Editing a minibinder against GltC

The target is the HTH-type transcriptional regulator GltC, from Actinomycetes.

Target sequence: MDQWTSHLAPQLRALVELSAHDGHMTQAALALDIPQSSMSRRIHALQTALGVPLLIHDGRTVRLTPEARRLAARARDPLAELDRTLAELTGDADPEHGTVRFGFPLTMGSGHIPDLLAAFRHRHPGIRVLLKQAHGTQLGAELMTGHLDLAVVIPAPERLHHTPIGIQQIQVAVPAGHRLAAAAELRLDELAAETFIANPPSYNLRQLTETWCREAGYTPNIAIEVTEFGTIRELISRGLGIALLPHDDRTLPGICEIPLAGRGRHRSIALAWGTTTRAAPTRRLNDFLLQHFSPTAVNSGETRDA

Starting binder sequence: MFDGDEPKVKEAEGYRIWLAIAPPIDLDSDIYKIIFKIAKGNKLVINEVTEFKTKEEGEKLIKKYEKIAKKYLQ

Predicted starting complex, target first:
Amino acid sequence: MDQWTSHLAPQLRALVELSAHDGHMTQAALALDIPQSSMSRRIHALQTALGVPLLIHDGRTVRLTPEARRLAARARDPLAELDRTLAELTGDADPEHGTVRFGFPLTMGSGHIPDLLAAFRHRHPGIRVLLKQAHGTQLGAELMTGHLDLAVVIPAPERLHHTPIGIQQIQVAVPAGHRLAAAAELRLDELAAETFIANPPSYNLRQLTETWCREAGYTPNIAIEVTEFGTIRELISRGLGIALLPHDDRTLPGICEIPLAGRGRHRSIALAWGTTTRAAPTRRLNDFLLQHFSPTAVNSGETRDA
Amino acid sequence: MFDGDEPKVKEAEGYRIWLAIAPPIDLDSDIYKIIFKIAKGNKLVINEVTEFKTKEEGEKLIKKYEKIAKKYLQ
Repeated sequence: MDQWTSHLAPQLRALVELSAHDGHMTQAALALDIPQSSMSRRIHALQTALGVPLLIHDGRTVRLTPEARRLAARARDPLAELDRTLAELTGDADPEHGTVRFGFPLTMGSGHIPDLLAAFRHRHPGIRVLLKQAHGTQLGAELMTGHLDLAVVIPAPERLHHTPIGIQQIQVAVPAGHRLAAAAELRLDELAAETFIANPPSYNLRQLTETWCREAGYTPNIAIEVTEFGTIRELISRGLGIALLPHDDRTLPGICEIPLAGRGRHRSIALAWGTTTRAAPTRRLNDFLLQHFSPTAVNSGETRDA
Repeated sequence: MFDGDEPKVKEAEGYRIWLAIAPPIDLDSDIYKIIFKIAKGNKLVINEVTEFKTKEEGEKLIKKYEKIAKKYLQ
């Protein structure tokens, strides 16, 4: 009993990571930067030490048992606390080596953030950046639990430390042959009769779409729900509807992006972290992003002259 | 020109101006940063990230950058 924590910590960490990847052994091993065979050995060693099955073999698929999922869920925060405490005691402050778990939004998967990450890796080759892309609620939750160290979020949850780093302009995307495609800008009330393509209701951009249309006097006709923004653009290019989308520097033939009239047609972009973040490599990425992230959007909202 | 805790984006004469305060990422640190950027189009004319520790230092930097920004907002 009294020795299991000193001998099982790598195995418990492996289980927590495997659970975070829905039982996908190769993905979890990659996240821990170990060979898949080492990941497998750690899980089987834990199974043997506990005398409880942790994996279900279903043909070629492997899944976690209910016991394994419960153990992983309960072990996550204590292990993170131990790691933080040990790092503080050892004074491990080498800022040029280590791992940063970095999250960013689904709407920023091309262009600027990938370019910055490539530049960061070139300047800091000893720092491994593990990436996760998700919508804002999930990114916030993972920062709060310590599963992410740093993330770009839109918008930042109120309970997270953050630095504002820019704004994301929201525009109307229409088929290139659309009657409104030549407009220099559009009011939301001009879109009342249009068919919309949008994200599911839990997405911030969906909620903004509904709120802004309602403020303009109508409920948008959302005929298609899609989670993936490239797919939304493909559907627009084929004439299946319009959408309110972030500006995208990539050009897709068959779409026009048109500015929205009025103030506040943007979302704030923040660089956020959890209260448990203390690692020097995370500070390196944070500082790099503060210096190099471009606030590319135009904001005509609350602007004050001195 | 800029107030409180919120970042500001101002635009005039084709310039975009960003001013923001970054709190310390390490909770044991007292080092803040002020982020001041001016772009014309997609090109940065000014790109400064400056450290400070006290509210008084921060207020001086804000006034400095507000003066610079006024030259672009006219």

Every structure and every effect on binding described here is a computer prediction, not a measurement.

1. Does the variant with E11->V and I35->N hold the target more tightly than the starting design, our first reference? Seemingly not; its predicted grip is far looser. Binder E11, in strand 1, had no lasting contact, while I35, in strand 3, lay against target L290. The variant cannot be placed on the target with confidence. A polar amide is a poor partner for leucine, which may explain this, though either edit could be responsible.

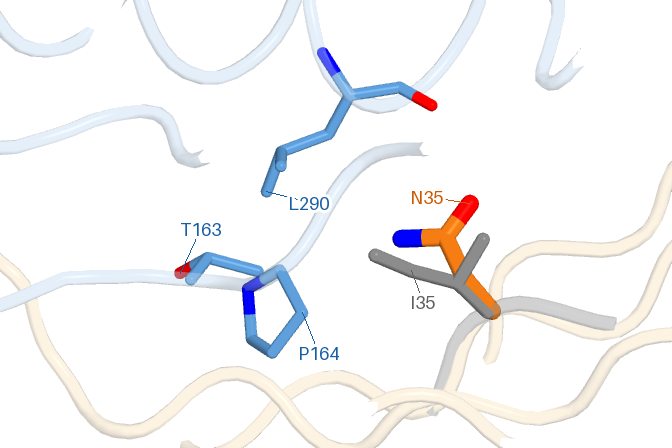
I35->N, with the variant laid onto the earlier pose near target T163, P164 and L290; in close-ups the old side chain is gray, the new one orange and the target's residues blue. Only one of the repeated predictions is pictured each time, with dashes for its possible hydrogen bonds; the text goes by what most predictions agree on, which may be fewer bonds.

2. Would you agree that D26->N with L73->I makes a better binder? The prediction disagrees: it binds far worse. The binder's loop residue D26 formed a salt bridge with target R283, whereas neutral N26 only grazes T277, R278 and R283. The binder shifts, and its P23 leaves target H162 and T163. Position 73, in the helix, has no steady contact either way, so the lost charge is the likelier cause.

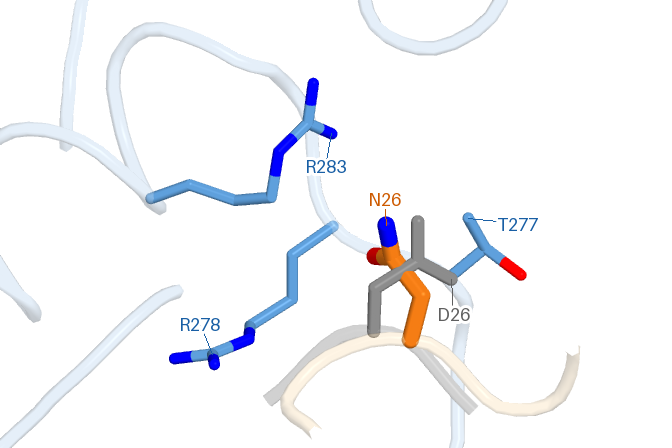
D26->N beside target T277, R278 and R283.

3. How does the variant with P7->A and P24->Y compare with the reference? Its predicted affinity falls short. Both positions lie in binder loops. A7 still meets target P164, while Y24 skims R278, R283 and D287 where proline skimmed W273. The binder settles differently: its E6 gains target H162 and P164, but P23 loses H162 and W273, and I25 loses R283. The rigid prolines may have helped hold these loops in shape.

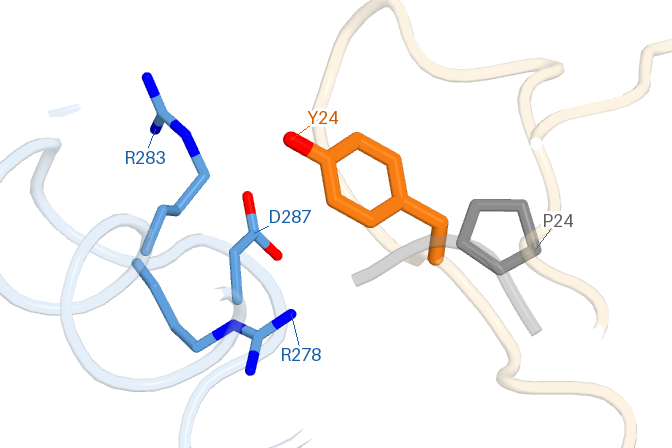
P24->Y beside target R278, R283 and D287.

4. Could I17->Y with L27->M weaken the interaction? Unlikely; it is predicted to strengthen it, and the variant becomes the reference. Binder position 17, in strand 2, has no steady contact before or after. In the loop, L27 only brushed target H161 and T275, whereas M27 rests against T276. Flexible, unbranched methionine may fit this edge better, although Y17 could contribute indirectly.

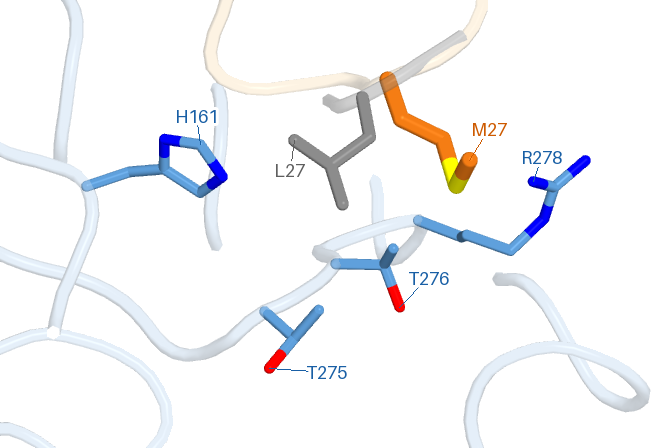
L27->M beside target H161, T275, T276 and R278.

5. Do A22->Y and I25->W disrupt association with the target? Yes, predicted binding is weaker. In strand 2, Y22 keeps alanine's contact with target T163, reaches L290 and hydrogen-bonds to the backbone of P164. But the loop's I25 nestled among target W273, T277, R283 and N286, and W25 retains only R283. The binder moves, and its P23 loses H162, T163 and W273. Two large rings may be more than this region can hold.

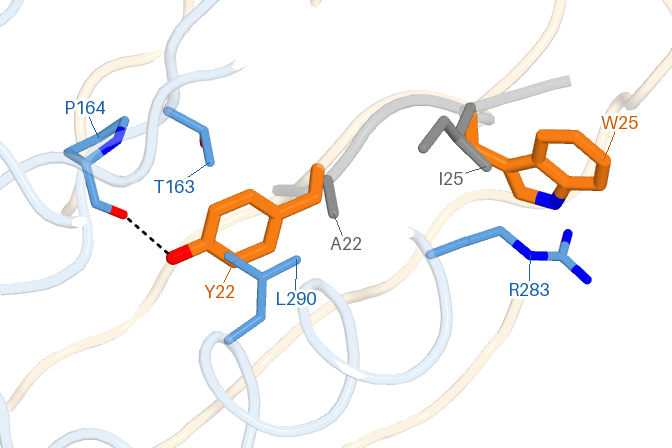
I25->W and A22->Y, with the old binder laid onto the new pose near target T163, P164, R283 and L290.

6. Does the I25->F variant hold on more tightly? Seemingly not; its predicted grip stays similar, so the reference stands. F25 keeps target W273, R283 and N286, trades T277 for T282, and hydrogen-bonds to W273 through its own backbone. The site appears to accept a single aromatic ring about as readily as a branched aliphatic chain.

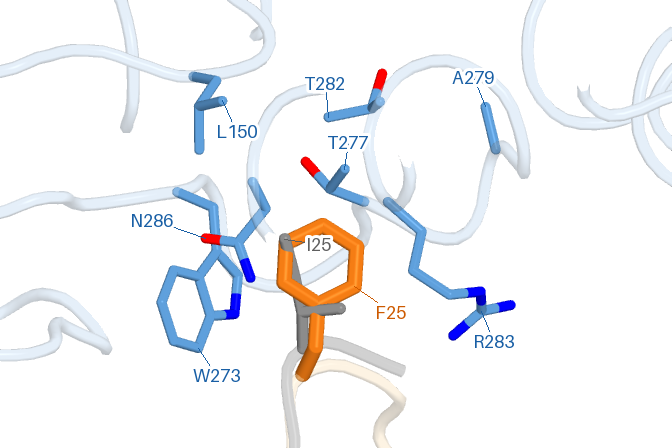
I25->F among target L150, W273, T277, A279, T282, R283 and N286.

7. Is it fair to say that M27->F makes a better binder? No; it is computed to be about equal and is not kept. M27 lay against target T276, while F27 only brushes R278. Losing T276 costs little here, which suggests that this contact alone does not explain the gain in variant 4.

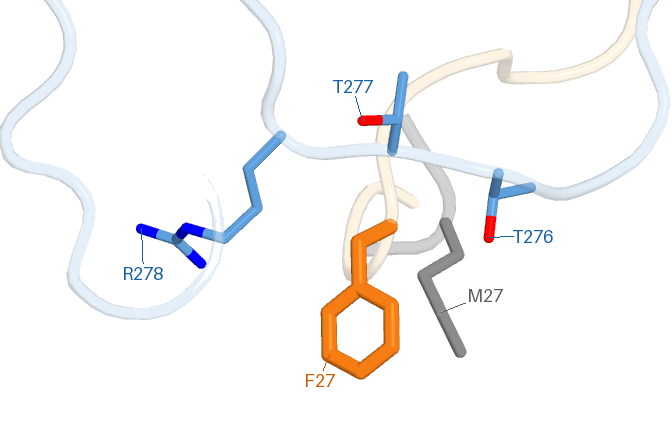
M27->F beside target T276, T277 and R278.

8. Where does the V9->T variant stand in affinity? It is predicted to outperform the reference, and replaces it. Binder V9, in strand 1, made only glancing contact with target I167, and T9 is just as tenuously near T296. Threonine keeps valine's strand-friendly branching and adds a hydroxyl, which may suit a partly exposed position. The contacts themselves do not explain the gain.

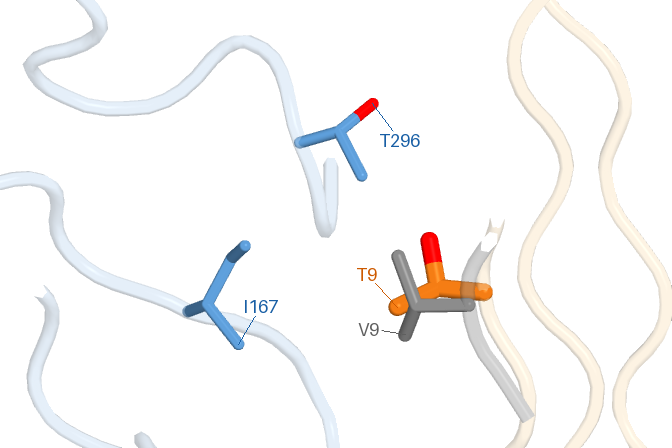
V9->T beside target I167 and T296.

9. Might R16->I with A20->E weaken the interaction? Unlikely; predicted binding stays similar, and neither edit is kept. Both lie in strand 2. R16's hydrogen bond to target T296 gives way to nonpolar contact from I16, and E20 leans on P164, which alanine hardly reached. As the binder shifts, its A39 and G41 engage target S294 to T296, while P7 and P23 lose contacts around H162 to P164. Gains and losses may cancel.

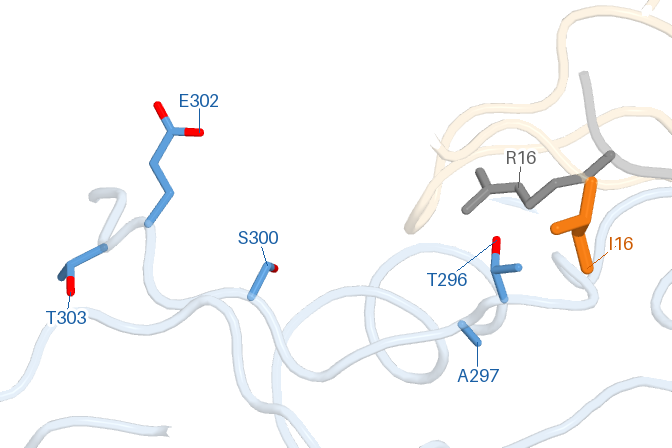
R16->I beside target T296, A297, S300, E302 and T303.

10. Do E13->Y and I25->F disrupt association? No, they are predicted to promote it, and this variant becomes the reference. Binder position 13, in a loop, has no steady contact with either side chain. F25 adds target T282 to isoleucine's W273, R283 and N286. The binder also moves, bringing R16 to target I167, A39 to P295 and G41 to S294. Since I25->F alone changed little earlier, Y13 or the combination may be acting indirectly.

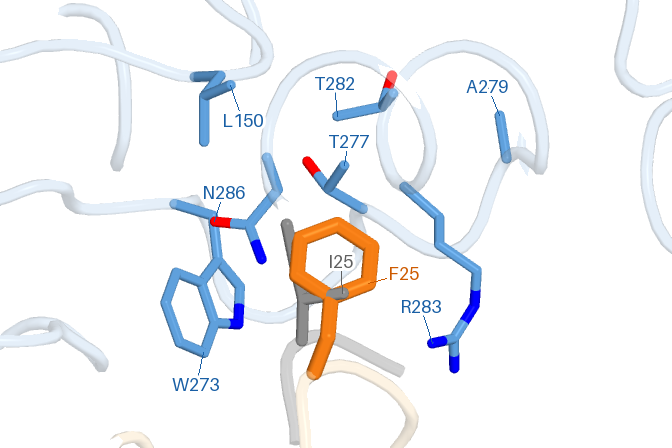
I25->F with target L150, W273, T277, A279, T282, R283 and N286.

11. Does the variant with R16->L and L44->K grip more tightly? Seemingly not; its predicted hold is far weaker, and no reliable bound arrangement emerges. Binder R16 lay against target I167 and T296, and L44, in strand 4, against H292 and S294. A nonpolar residue at 16 was tolerated in variant 9, so suspicion falls more on placing a charge where leucine sat, though the edits are not separated.

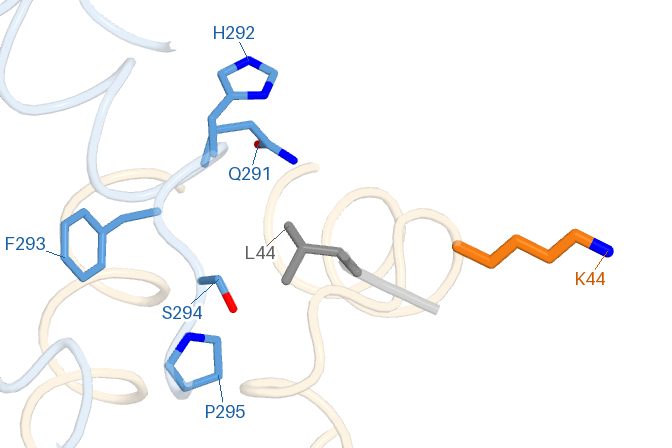
L44->K, with the variant laid onto the earlier pose near target Q291, H292, F293, S294 and P295.

12. Would you call the variant with P23->T and N47->A a better binder? The prediction makes it about equal, so the reference stays. The loop's P23 rested on target H162, T163 and W273; T23 keeps W273 and hydrogen-bonds to the other two, probably compensating with polar contacts. In strand 4, N47's hydrogen bond to the backbone of target Q291 is replaced by one from A47's own backbone to that residue. Binder D26 loses its salt bridge with R283, so that bridge is not always needed.

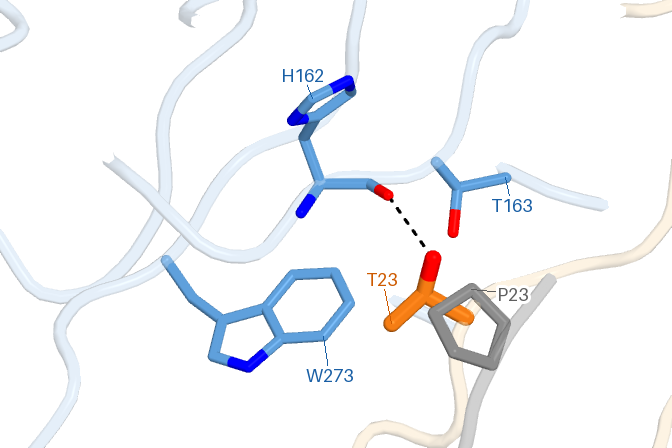
P23->T beside target H162, T163 and W273.

13. How does the variant with W18->T and V49->F compare in affinity? It is predicted to fall far short. W18, in strand 2, covered target P164 to I167 and P295, and hydrogen-bonded to P164's backbone. T18 instead meets F293, P295 and N299 as the binder shifts. In strand 4, V49 touched target Q291, whereas F49 meets L290. Threonine cannot replace tryptophan's broad surface, probably the main loss, though F49 may contribute.

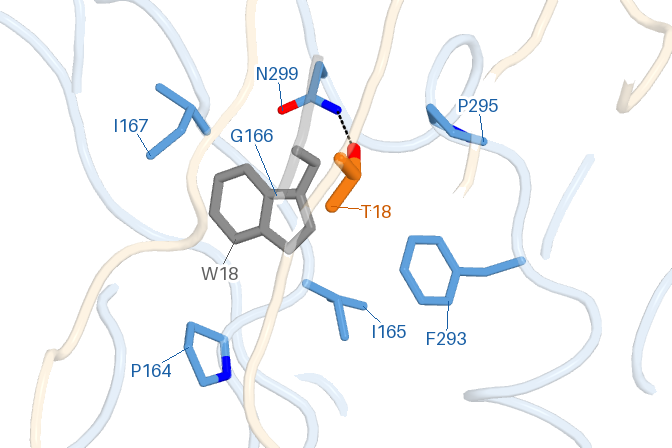
W18->T with target P164, I165, G166, I167, F293, P295 and N299.

14. Could M27->L with N47->L weaken the interaction? Yes, it is predicted to weaken it greatly. L27 sits against target R278, which methionine only grazed. L47 touches target Q291 but cannot make asparagine's side-chain hydrogen bond. Binder K37 also loses its bond to Q291's backbone, G41 its bond to S294, and R16 its contact with I167. Since alanine was tolerated at 47, leucine's bulk may be crowding this polar area, but L27 could share the blame.

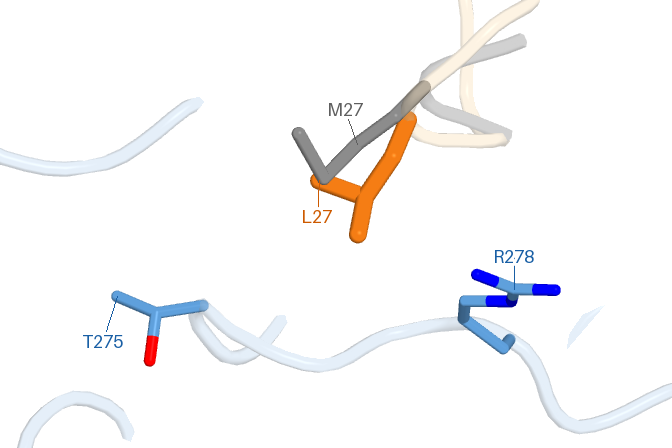
M27->L beside target T275 and R278.

15. Is association disrupted by F25->P with L44->E? Yes, severely, according to the prediction. Of phenylalanine's partners, target W273, T282, R283 and N286, P25 keeps only R283, adding a backbone hydrogen bond to R278. E44 loses leucine's contacts with H292 and S294. The binder shifts, its A39 and G41 losing P295 and S294. Proline probably underfills its site, and a charge at 44 is again suspect.

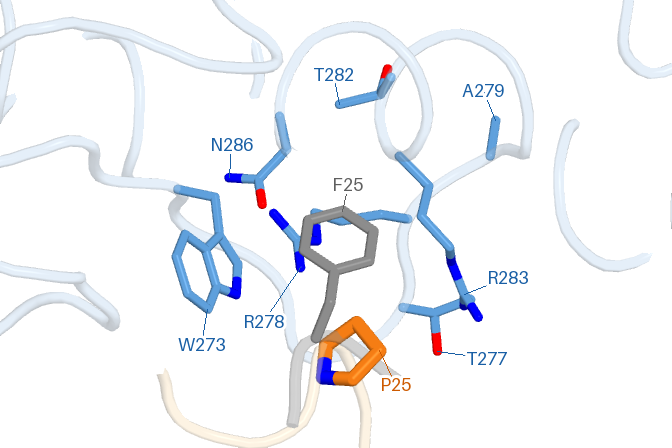
F25->P among target W273, T277, R278, A279, T282, R283 and N286.

16. Does the variant with P7->L and M27->L hold on more tightly? Seemingly not; its predicted grip loosens. L7 keeps target P164 and adds G166, while position 27 goes from grazing R278 to grazing T276. The binder moves, W18 losing target P164 and R16 losing I167 and T296. L7 may intrude on tryptophan's place, though the return to leucine at 27 could also matter.

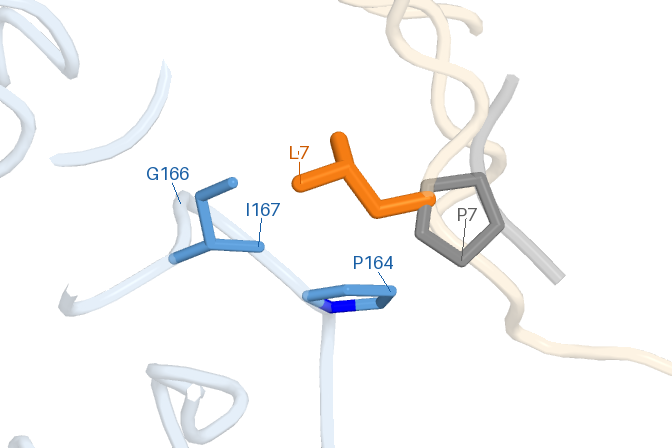
P7->L beside target P164, G166 and I167.

17. Would you agree that F25->L makes a better binder? The prediction puts it about level, and the reference stands. L25 keeps target W273, T282, R283 and N286, adds T277 and forms a backbone hydrogen bond to W273. Binder D26 loses its salt bridge with R283 while D28 gains one with R278. Hydrophobic filling seems to count for more here than aromaticity.

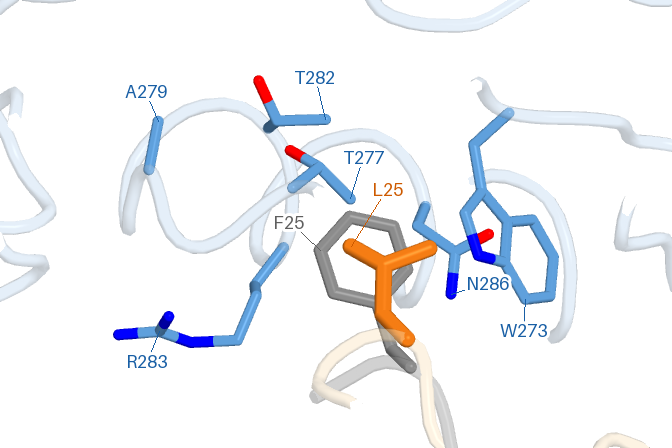
F25->L among target W273, T277, A279, T282, R283 and N286.

The best design overall is variant 10, which carries V9->T, E13->Y, I17->Y, I25->F and L27->M and is predicted to bind far better than the start, with a confidently modelled interface.

Final binder sequence: MFDGDEPKTKEAYGYRYWLAIAPPFDMDSDIYKIIFKIAKGNKLVINEVTEFKTKEEGEKLIKKYEKIAKKYLQ

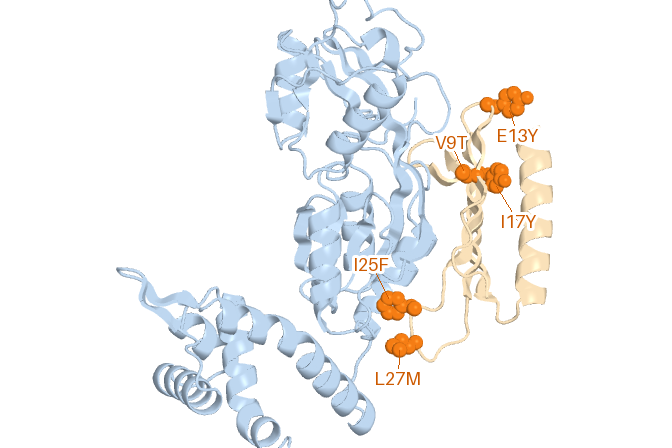
The final complex, with the target pale blue, the binder pale orange and the side chains that differ from the start as orange spheres.

What does this target want? The predictions favor a broad aromatic side chain at binder position 18, spanning target P164 to I167 and P295, and isoleucine, leucine or phenylalanine at 25, beside target W273, R283 and N286. They favor nonpolar I35 against target L290 and L44 against H292 and S294. Around these, binder K33 pairs with target D287, while K37, G41 and N47 hydrogen-bond along the stretch from L290 to T296. An acidic residue at 26, near the target's arginines, looks worth keeping even though its salt bridge comes and goes. T9, Y13, Y17 and M27 accompany predicted gains despite little or no contact in the final complex.

The predictions argue against a small residue at 18, tryptophan or proline at 25, asparagine at 26 or 35, a charge at 44, leucine at 27 or 47, and replacing the prolines at 7 and 24. Each of these was tested alongside another edit, so the individual warnings remain inferences.